# Redesigning a minibinder for alkyl hydroperoxide reductase C

Our target was alkyl hydroperoxide reductase C.

Target sequence: MSVQIGRQAPHFEAPAYDRTKNGTDAQFTSVKLSDLQGKWVCLFFYPLDFTFVCPTEIVAFNKAIGDFTDRNCVVLTASTDSVYSHKGWCDSHAELKDLKYLMLSDLTRKLSAAYGVLDDDKGIAYRGIFLIDPQGTLRWLAIHDLGVGRNVTEVIRVLDALQTDKLCPCNWKPGDKTLN

Starting binder sequence: HRHRFGLSDEEFDRNMAEGARAYGPETFPLYVEEAREQAESEEEFQRILAYLRAHYERFRAYARRNQ

None of these binders was made or tested, so every structure and outcome here was computed rather than measured.

## 1. Phe5Leu/Asn15Glu/Gln38Met/Phe59Tyr

When Phe5Leu/Asn15Glu/Gln38Met/Phe59Tyr was introduced, the predicted verdict for binding was severe impairment. In the starting design, our first parent, Phe5 and Phe59 lay against the target's Phe52 and Phe50, Asn15 hydrogen-bonded to its His93, and Gln38 touched its Leu107. The variant could not be placed reliably, so we could not single out a cause.

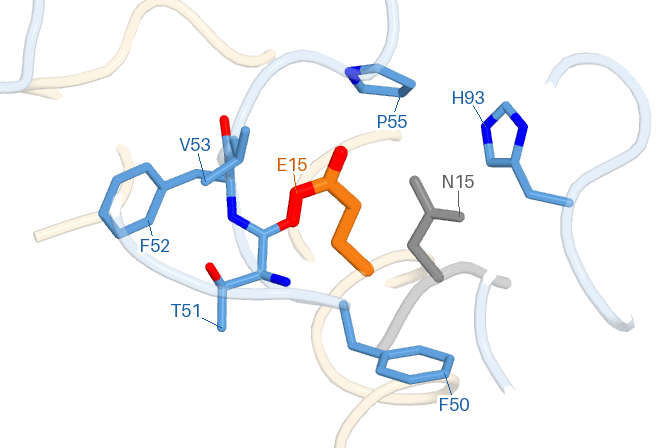
Here is Asn15Glu, with the old side chain gray, the new one orange, and target residues including Phe50, Phe52 and His93 blue. Only one of the repeated predictions is pictured each time, with dashes for its possible hydrogen bonds; the text follows the consensus of the predictions, so the two can differ.

## 2. Glu18Val/Ala22Trp/Gln38Phe/Ile48Trp

Under Glu18Val/Ala22Trp/Gln38Phe/Ile48Trp, predicted affinity fell sharply. The parent's Glu18 and Ala22 had rested on target Phe50, and its Gln38 and Ile48 on target Leu107. Large rings may have overcrowded these sites, but there was no trustworthy complex to inspect.

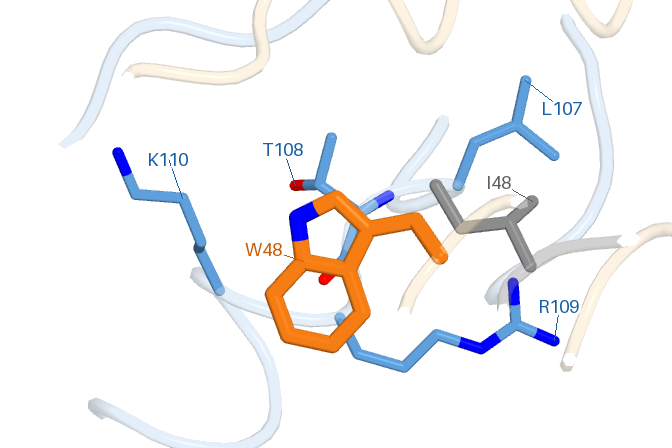
Ile48Trp is shown beside target Leu107, Thr108, Arg109 and Lys110.

## 3. Glu11Gln

The Glu11Gln variant was predicted to bind about as tightly as the parent. Neither side chain at this first-helix position made steady contact with the target, which probably explained why removing the charge mattered so little. The parent stayed.

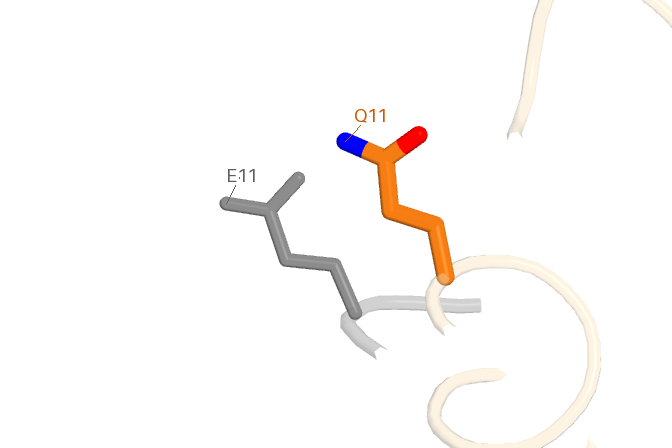
Glu11Gln appears with no target residue near enough to draw.

## 4. Leu7Glu

With Leu7Glu, the computed verdict was improvement. This binder loop residue lay against target Phe52 before and after, while elsewhere binder Leu30 gained contact with target Tyr84. Glutamate may have offered its methylene groups to the ring while leaving its charge in water. This variant became the parent.

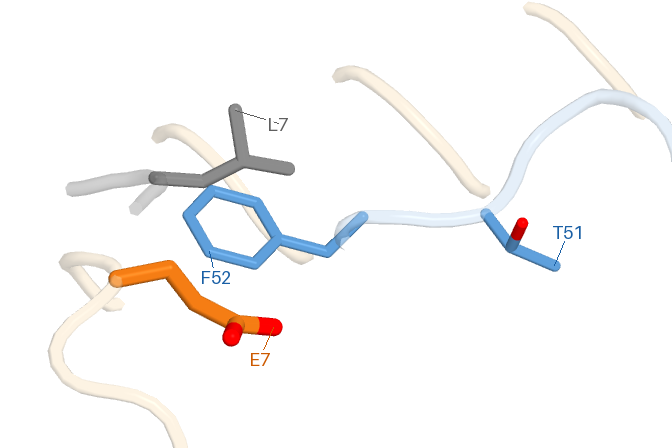
Here we see Leu7Glu with target Thr51 and Phe52.

## 5. Glu11Gln/Asn15Asp/Glu34Lys/Phe59Leu

Under Glu11Gln/Asn15Asp/Glu34Lys/Phe59Leu, expected affinity plunged, and no dependable binding arrangement emerged. Consider what Glu34 had done in the binder's second helix: it hydrogen-bonded to the target's Ser82, Ser105 and Val83 backbone. Lysine's side chain cannot accept hydrogen bonds, making it a plausible culprit. But binder Asn15 and Phe59, both touching target Phe50, changed too.

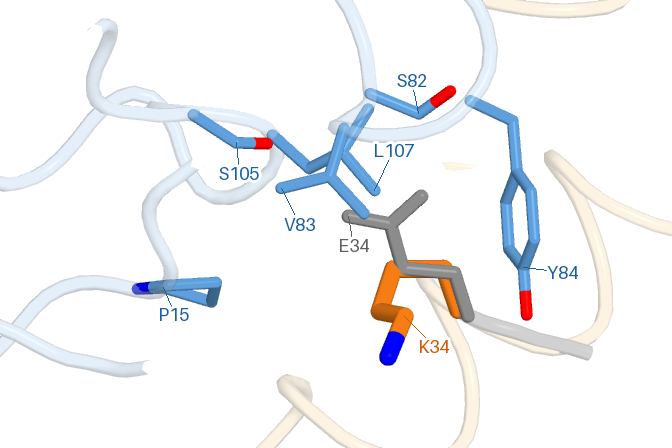
Glu34Lys is drawn among target Ser82, Val83, Ser105 and Leu107.

## 6. Glu7Leu/Glu37Arg/Tyr51Glu/Phe59Tyr

The Glu7Leu/Glu37Arg/Tyr51Glu/Phe59Tyr variant was predicted to bind far less tightly than the parent, and its placement was uncertain. It undid the favorable change at binder position 7 and added a hydroxyl to the ring facing target Phe50. It also removed Tyr51, which had touched the target's Arg109 and Gly123 and hydrogen-bonded to its Asp120 backbone. Binder Glu37 had lacked a steady partner. We could not separate these effects.

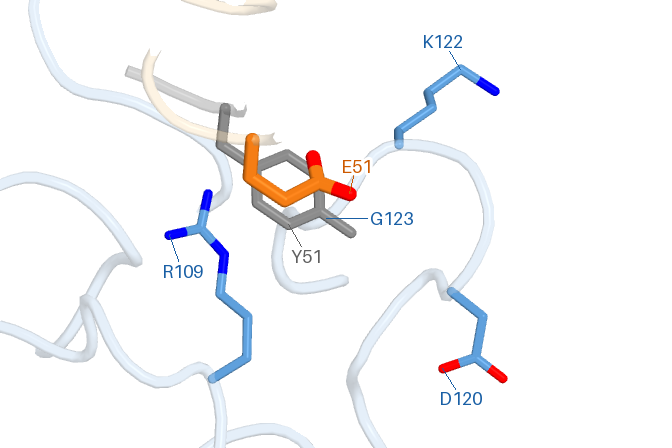
Tyr51Glu appears with target Arg109, Asp120, Lys122 and Gly123.

## 7. Glu18Ser

When Glu18Ser went in, predicted binding was impaired. In the binder's first helix, glutamate had reached target Phe50 and Ser92, whereas serine reached only Phe50. The lost contact need not have been the cause: serine also favors helices less and offers a ring little nonpolar surface.

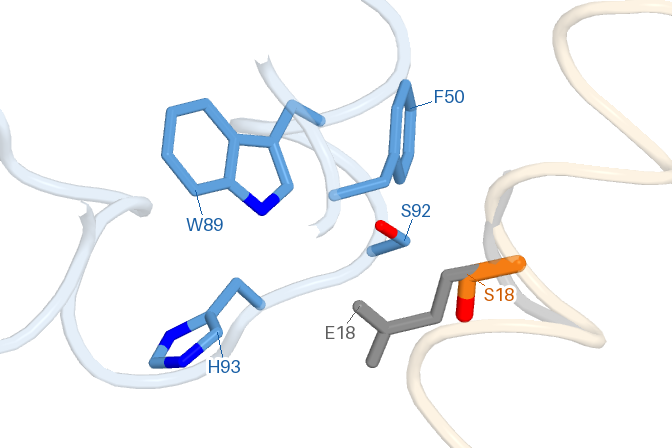
This view shows Glu18Ser with target Phe50, Trp89, Ser92 and His93.

## 8. Ile48Leu

Under Ile48Leu, computed affinity dropped steeply. Notice how small that change was: the same atoms, with the branch moved one carbon outward. Yet this third-helix residue lost target Leu107, keeping only Thr108. The site seemed to prefer branching close to the binder's backbone.

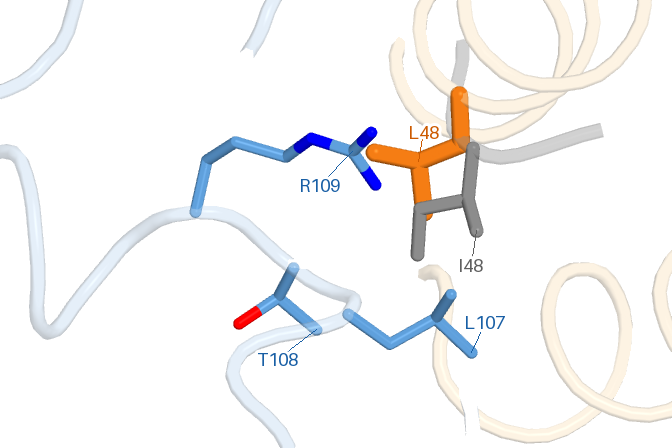
Ile48Leu is shown with target Leu107, Thr108 and Arg109.

## 9. Glu18Ile

The modelled complex with Glu18Ile was far weaker than the parent's. We might have expected a hydrophobic residue to suit target Phe50, but no convincing arrangement was found. Perhaps isoleucine's branch fitted poorly where unbranched glutamate had lain against target Phe50 and Ser92.

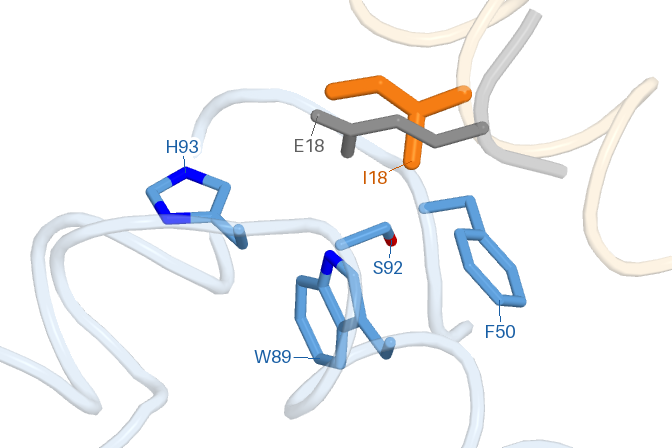
Here is Glu18Ile near target Phe50, Trp89, Ser92 and His93.

## 10. Glu18His/Glu40Asp

With Glu18His/Glu40Asp, the predicted verdict was impairment. Binder His18 still touched target Phe50 and Ser92, and Asp40, in a binder loop, preserved the salt bridge to target Lys110. The contacts did not explain this loss.

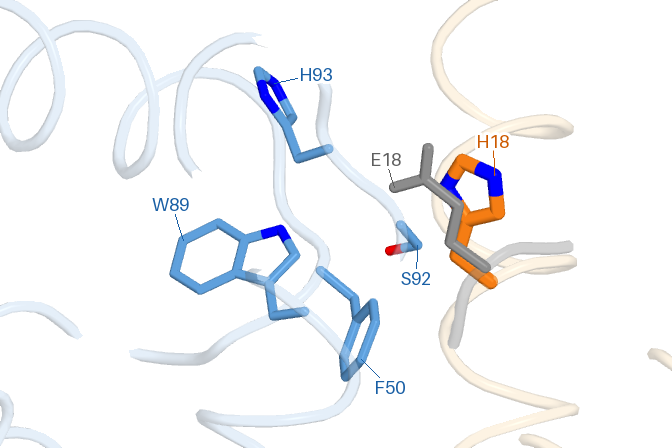
Glu18His is drawn with target Phe50, Trp89, Ser92 and His93.

## 11. Glu44Asp

Under Glu44Asp, expected affinity went down. Glu44, in the binder's third helix, had formed a salt bridge with target Lys110, which aspartate only grazed. The charge was the same, but a side chain one methylene shorter apparently lacked the reach. Binder Phe59 also lost contact with target Phe50.

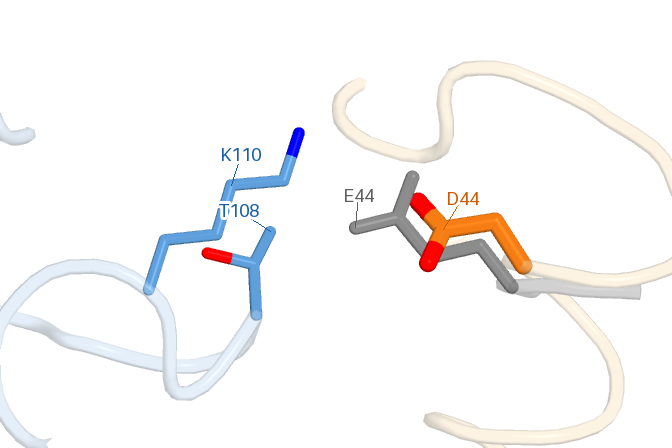
We see Glu44Asp beside target Thr108 and Lys110.

## 12. Leu30Phe/Tyr51Thr

The Leu30Phe/Tyr51Thr variant was predicted to bind much less tightly than the parent. Binder position 30 stayed on target Tyr84, and binder Glu18 gained contact with target His93. Thr51 hydrogen-bonded to target Arg109, but gave up tyrosine's packing against the target's Arg109 and Gly123 and its bond to the Asp120 backbone. Lost packing may have mattered, although neither change was tried alone.

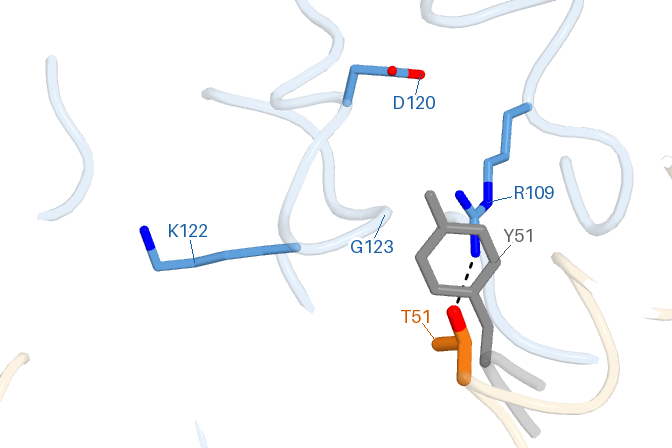
Tyr51Thr is shown with target Arg109, Asp120, Lys122 and Gly123.

## 13. Tyr31His/Tyr51Met

When Tyr31His/Tyr51Met was introduced, computed binding improved. In the binder's second helix, His31 kept tyrosine's contacts with target Ser82, Tyr84 and Ser85 and added a hydrogen bond to Ser82. Binder Glu34 lost its own bond to that serine but gained packing against target Val83, while binder Gln38 gained a hydrogen bond to target Ser105.

Meanwhile, Met51 still lay against target Arg109 without bonding to target Asp120, suggesting that bond was dispensable. Both changes were carried forward, and neither could claim the credit alone.

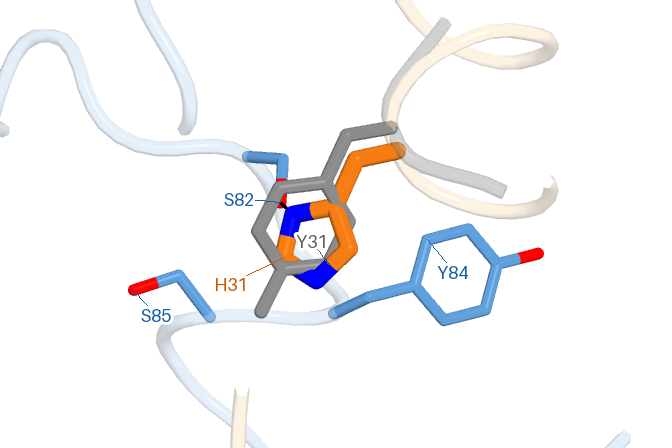
Tyr31His appears beside target Ser82, Tyr84 and Ser85.

## 14. Arg21Gln/Tyr23Met/Ile48Met/Phe59Lys

Under Arg21Gln/Tyr23Met/Ile48Met/Phe59Lys, predicted affinity fell drastically, leaving no reliable structure. Binder Arg21 had only brushed target Ser92, but the other changes removed Tyr23's hydroxyl, a likely partner for target Ser85, took away the branch beside target Leu107, and put a charge where a ring had met target Phe50. Any of these could have hurt.

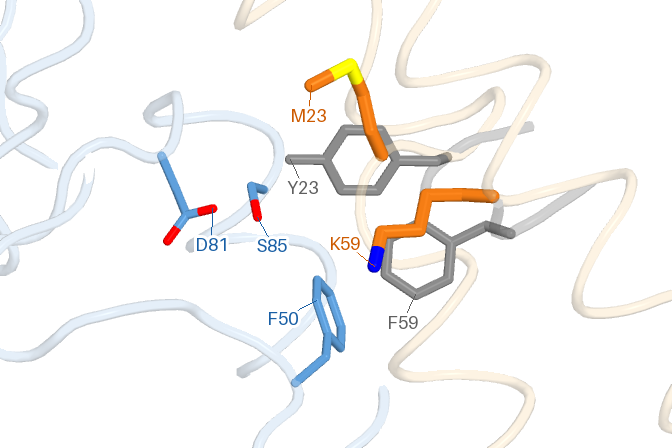
Tyr23Met/Phe59Lys is overlaid on the parent's pose, near target Phe50, Asp81 and Ser85.

## 15. Ile48Val

The modelled complex with Ile48Val was tighter than the parent's, and valine was carried forward. Like isoleucine, and unlike leucine, it branches at the beta carbon, and it retained target Leu107 and Thr108. That supported our reading of the site's shape, though the unchanged contacts did not explain why smaller was better.

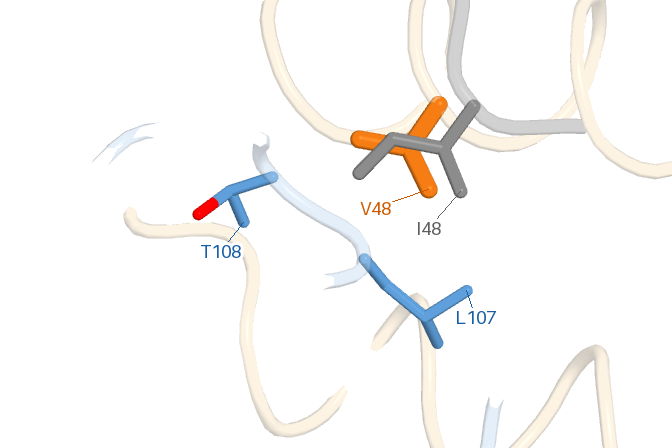
Here is Ile48Val with target Leu107 and Thr108.

## 16. Glu18Ala/Gln38Arg/Glu40Asp/Tyr62Trp

With Glu18Ala/Gln38Arg/Glu40Asp/Tyr62Trp, the predicted verdict was improvement, giving us a new parent. In the binder's second helix, Arg38 kept glutamine's contact with target Pro15, left the target's Ser105 and Leu107, and hydrogen-bonded to its Glu13 backbone. Arginine's length and hydrogen-bond donors plausibly suited that reach.

Binder Ala18 kept target Phe50 but lost Ser92, Asp40 maintained the salt bridge to target Lys110, and position 62 still had no steady partner. The gain belonged to the whole set.

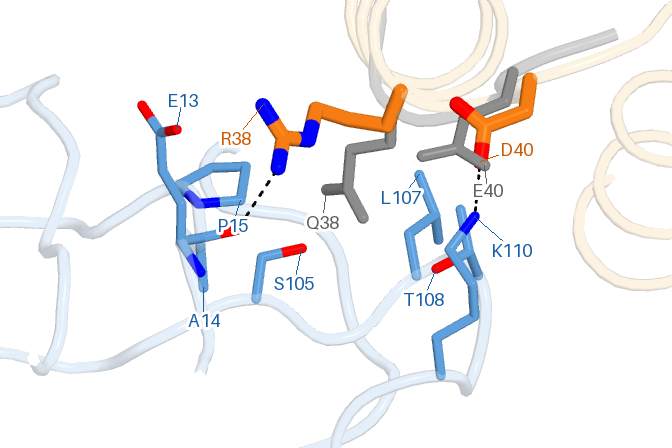
Gln38Arg/Glu40Asp is shown with target Glu13, Pro15, Ser105, Leu107 and Lys110.

## 17. Ala22Lys/Leu30Phe/Ala35Arg/Arg38Phe

Under Ala22Lys/Leu30Phe/Ala35Arg/Arg38Phe, computed affinity went far down, and the binder's position became uncertain. Long, charged residues replaced alanines beside target Phe50 and Leu107, a ring replaced the leucine on target Tyr84, and phenylalanine could not reproduce arginine's bond to target Glu13. Crowding and lost bonding were both possible explanations.

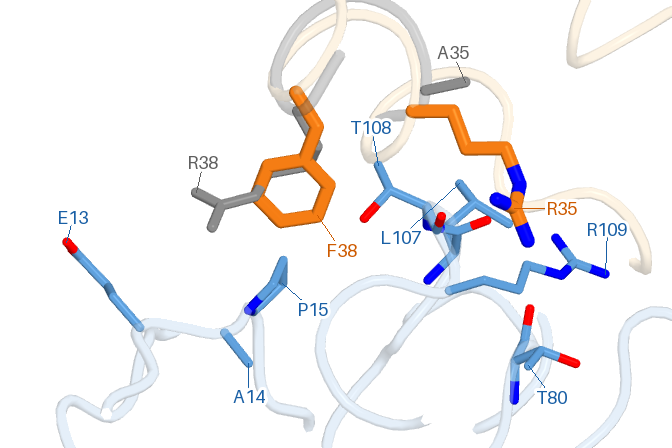
Ala35Arg/Arg38Phe is overlaid on the parent's pose, near target Glu13, Pro15 and Leu107.

## 18. Arg21Gln

The Arg21Gln variant was expected to bind about as tightly as the parent, which was retained. In the binder's first helix, arginine had merely skimmed target Ser92, and glutamine made no lasting contact, so there was probably little to lose.

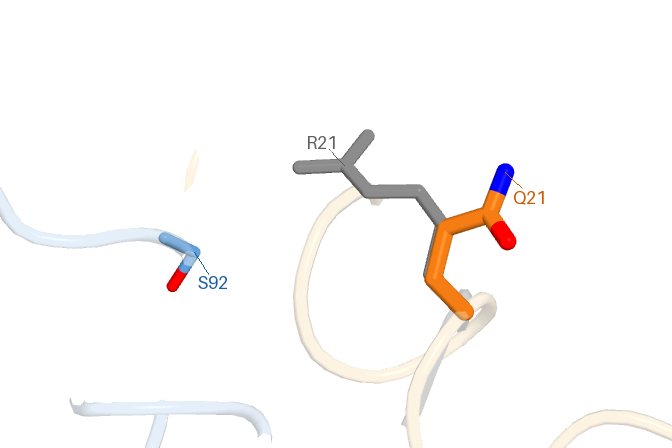
Arg21Gln is drawn with target Ser92.

## What this target wants from a binder

Our best design was variant 16, carrying Leu7Glu/Glu18Ala/Tyr31His/Gln38Arg/Glu40Asp/Ile48Val/Tyr51Met/Tyr62Trp. It was predicted to bind far better than the starting design, with a confidently modelled interface.

Final binder sequence: HRHRFGESDEEFDRNMAAGARAYGPETFPLHVEEARERADSEEEFQRVLAMLRAHYERFRAWARRNQ

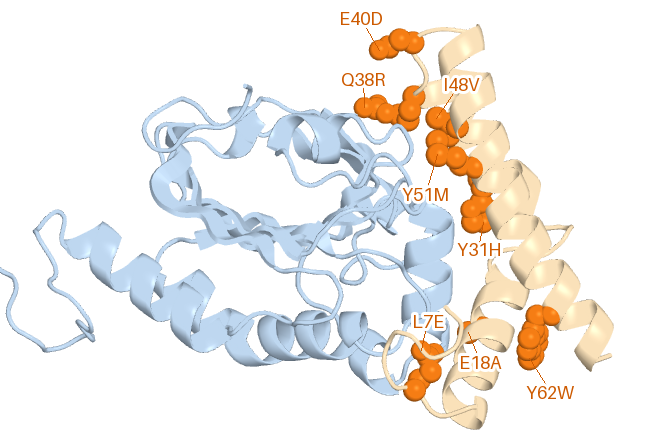
The whole final complex shows the target in pale blue, the binder in pale orange, and the side chains that differ from the start as orange spheres.

So what should we take away? Around the target's Phe50 and Phe52, the predictions favored a binder with glutamate at 7, Asn15, and alanines at 18 and 22. Along the target's Ser82 to Ser85, they favored hydrogen-bonding partners in binder Tyr23, His31 and Glu34, with Leu30 against target Tyr84.

At target Leu107 and Thr108, they favored a small, beta-branched residue at binder position 48. Nearby, the best binder offered Arg38 to the target's Glu13 backbone, Met51 to its Arg109, and acids at 40 and 44 to its Lys110. Several of these residues arrived or were replaced only in groups, so their individual value remained uncertain.

The predictions argued most directly against leucine at 48, serine or isoleucine at 18, and a shortened acid at 44. More tentatively, they disfavored bulk at 22, charge reversal at 34, threonine or glutamate at 51, and replacing the binder's Phe59.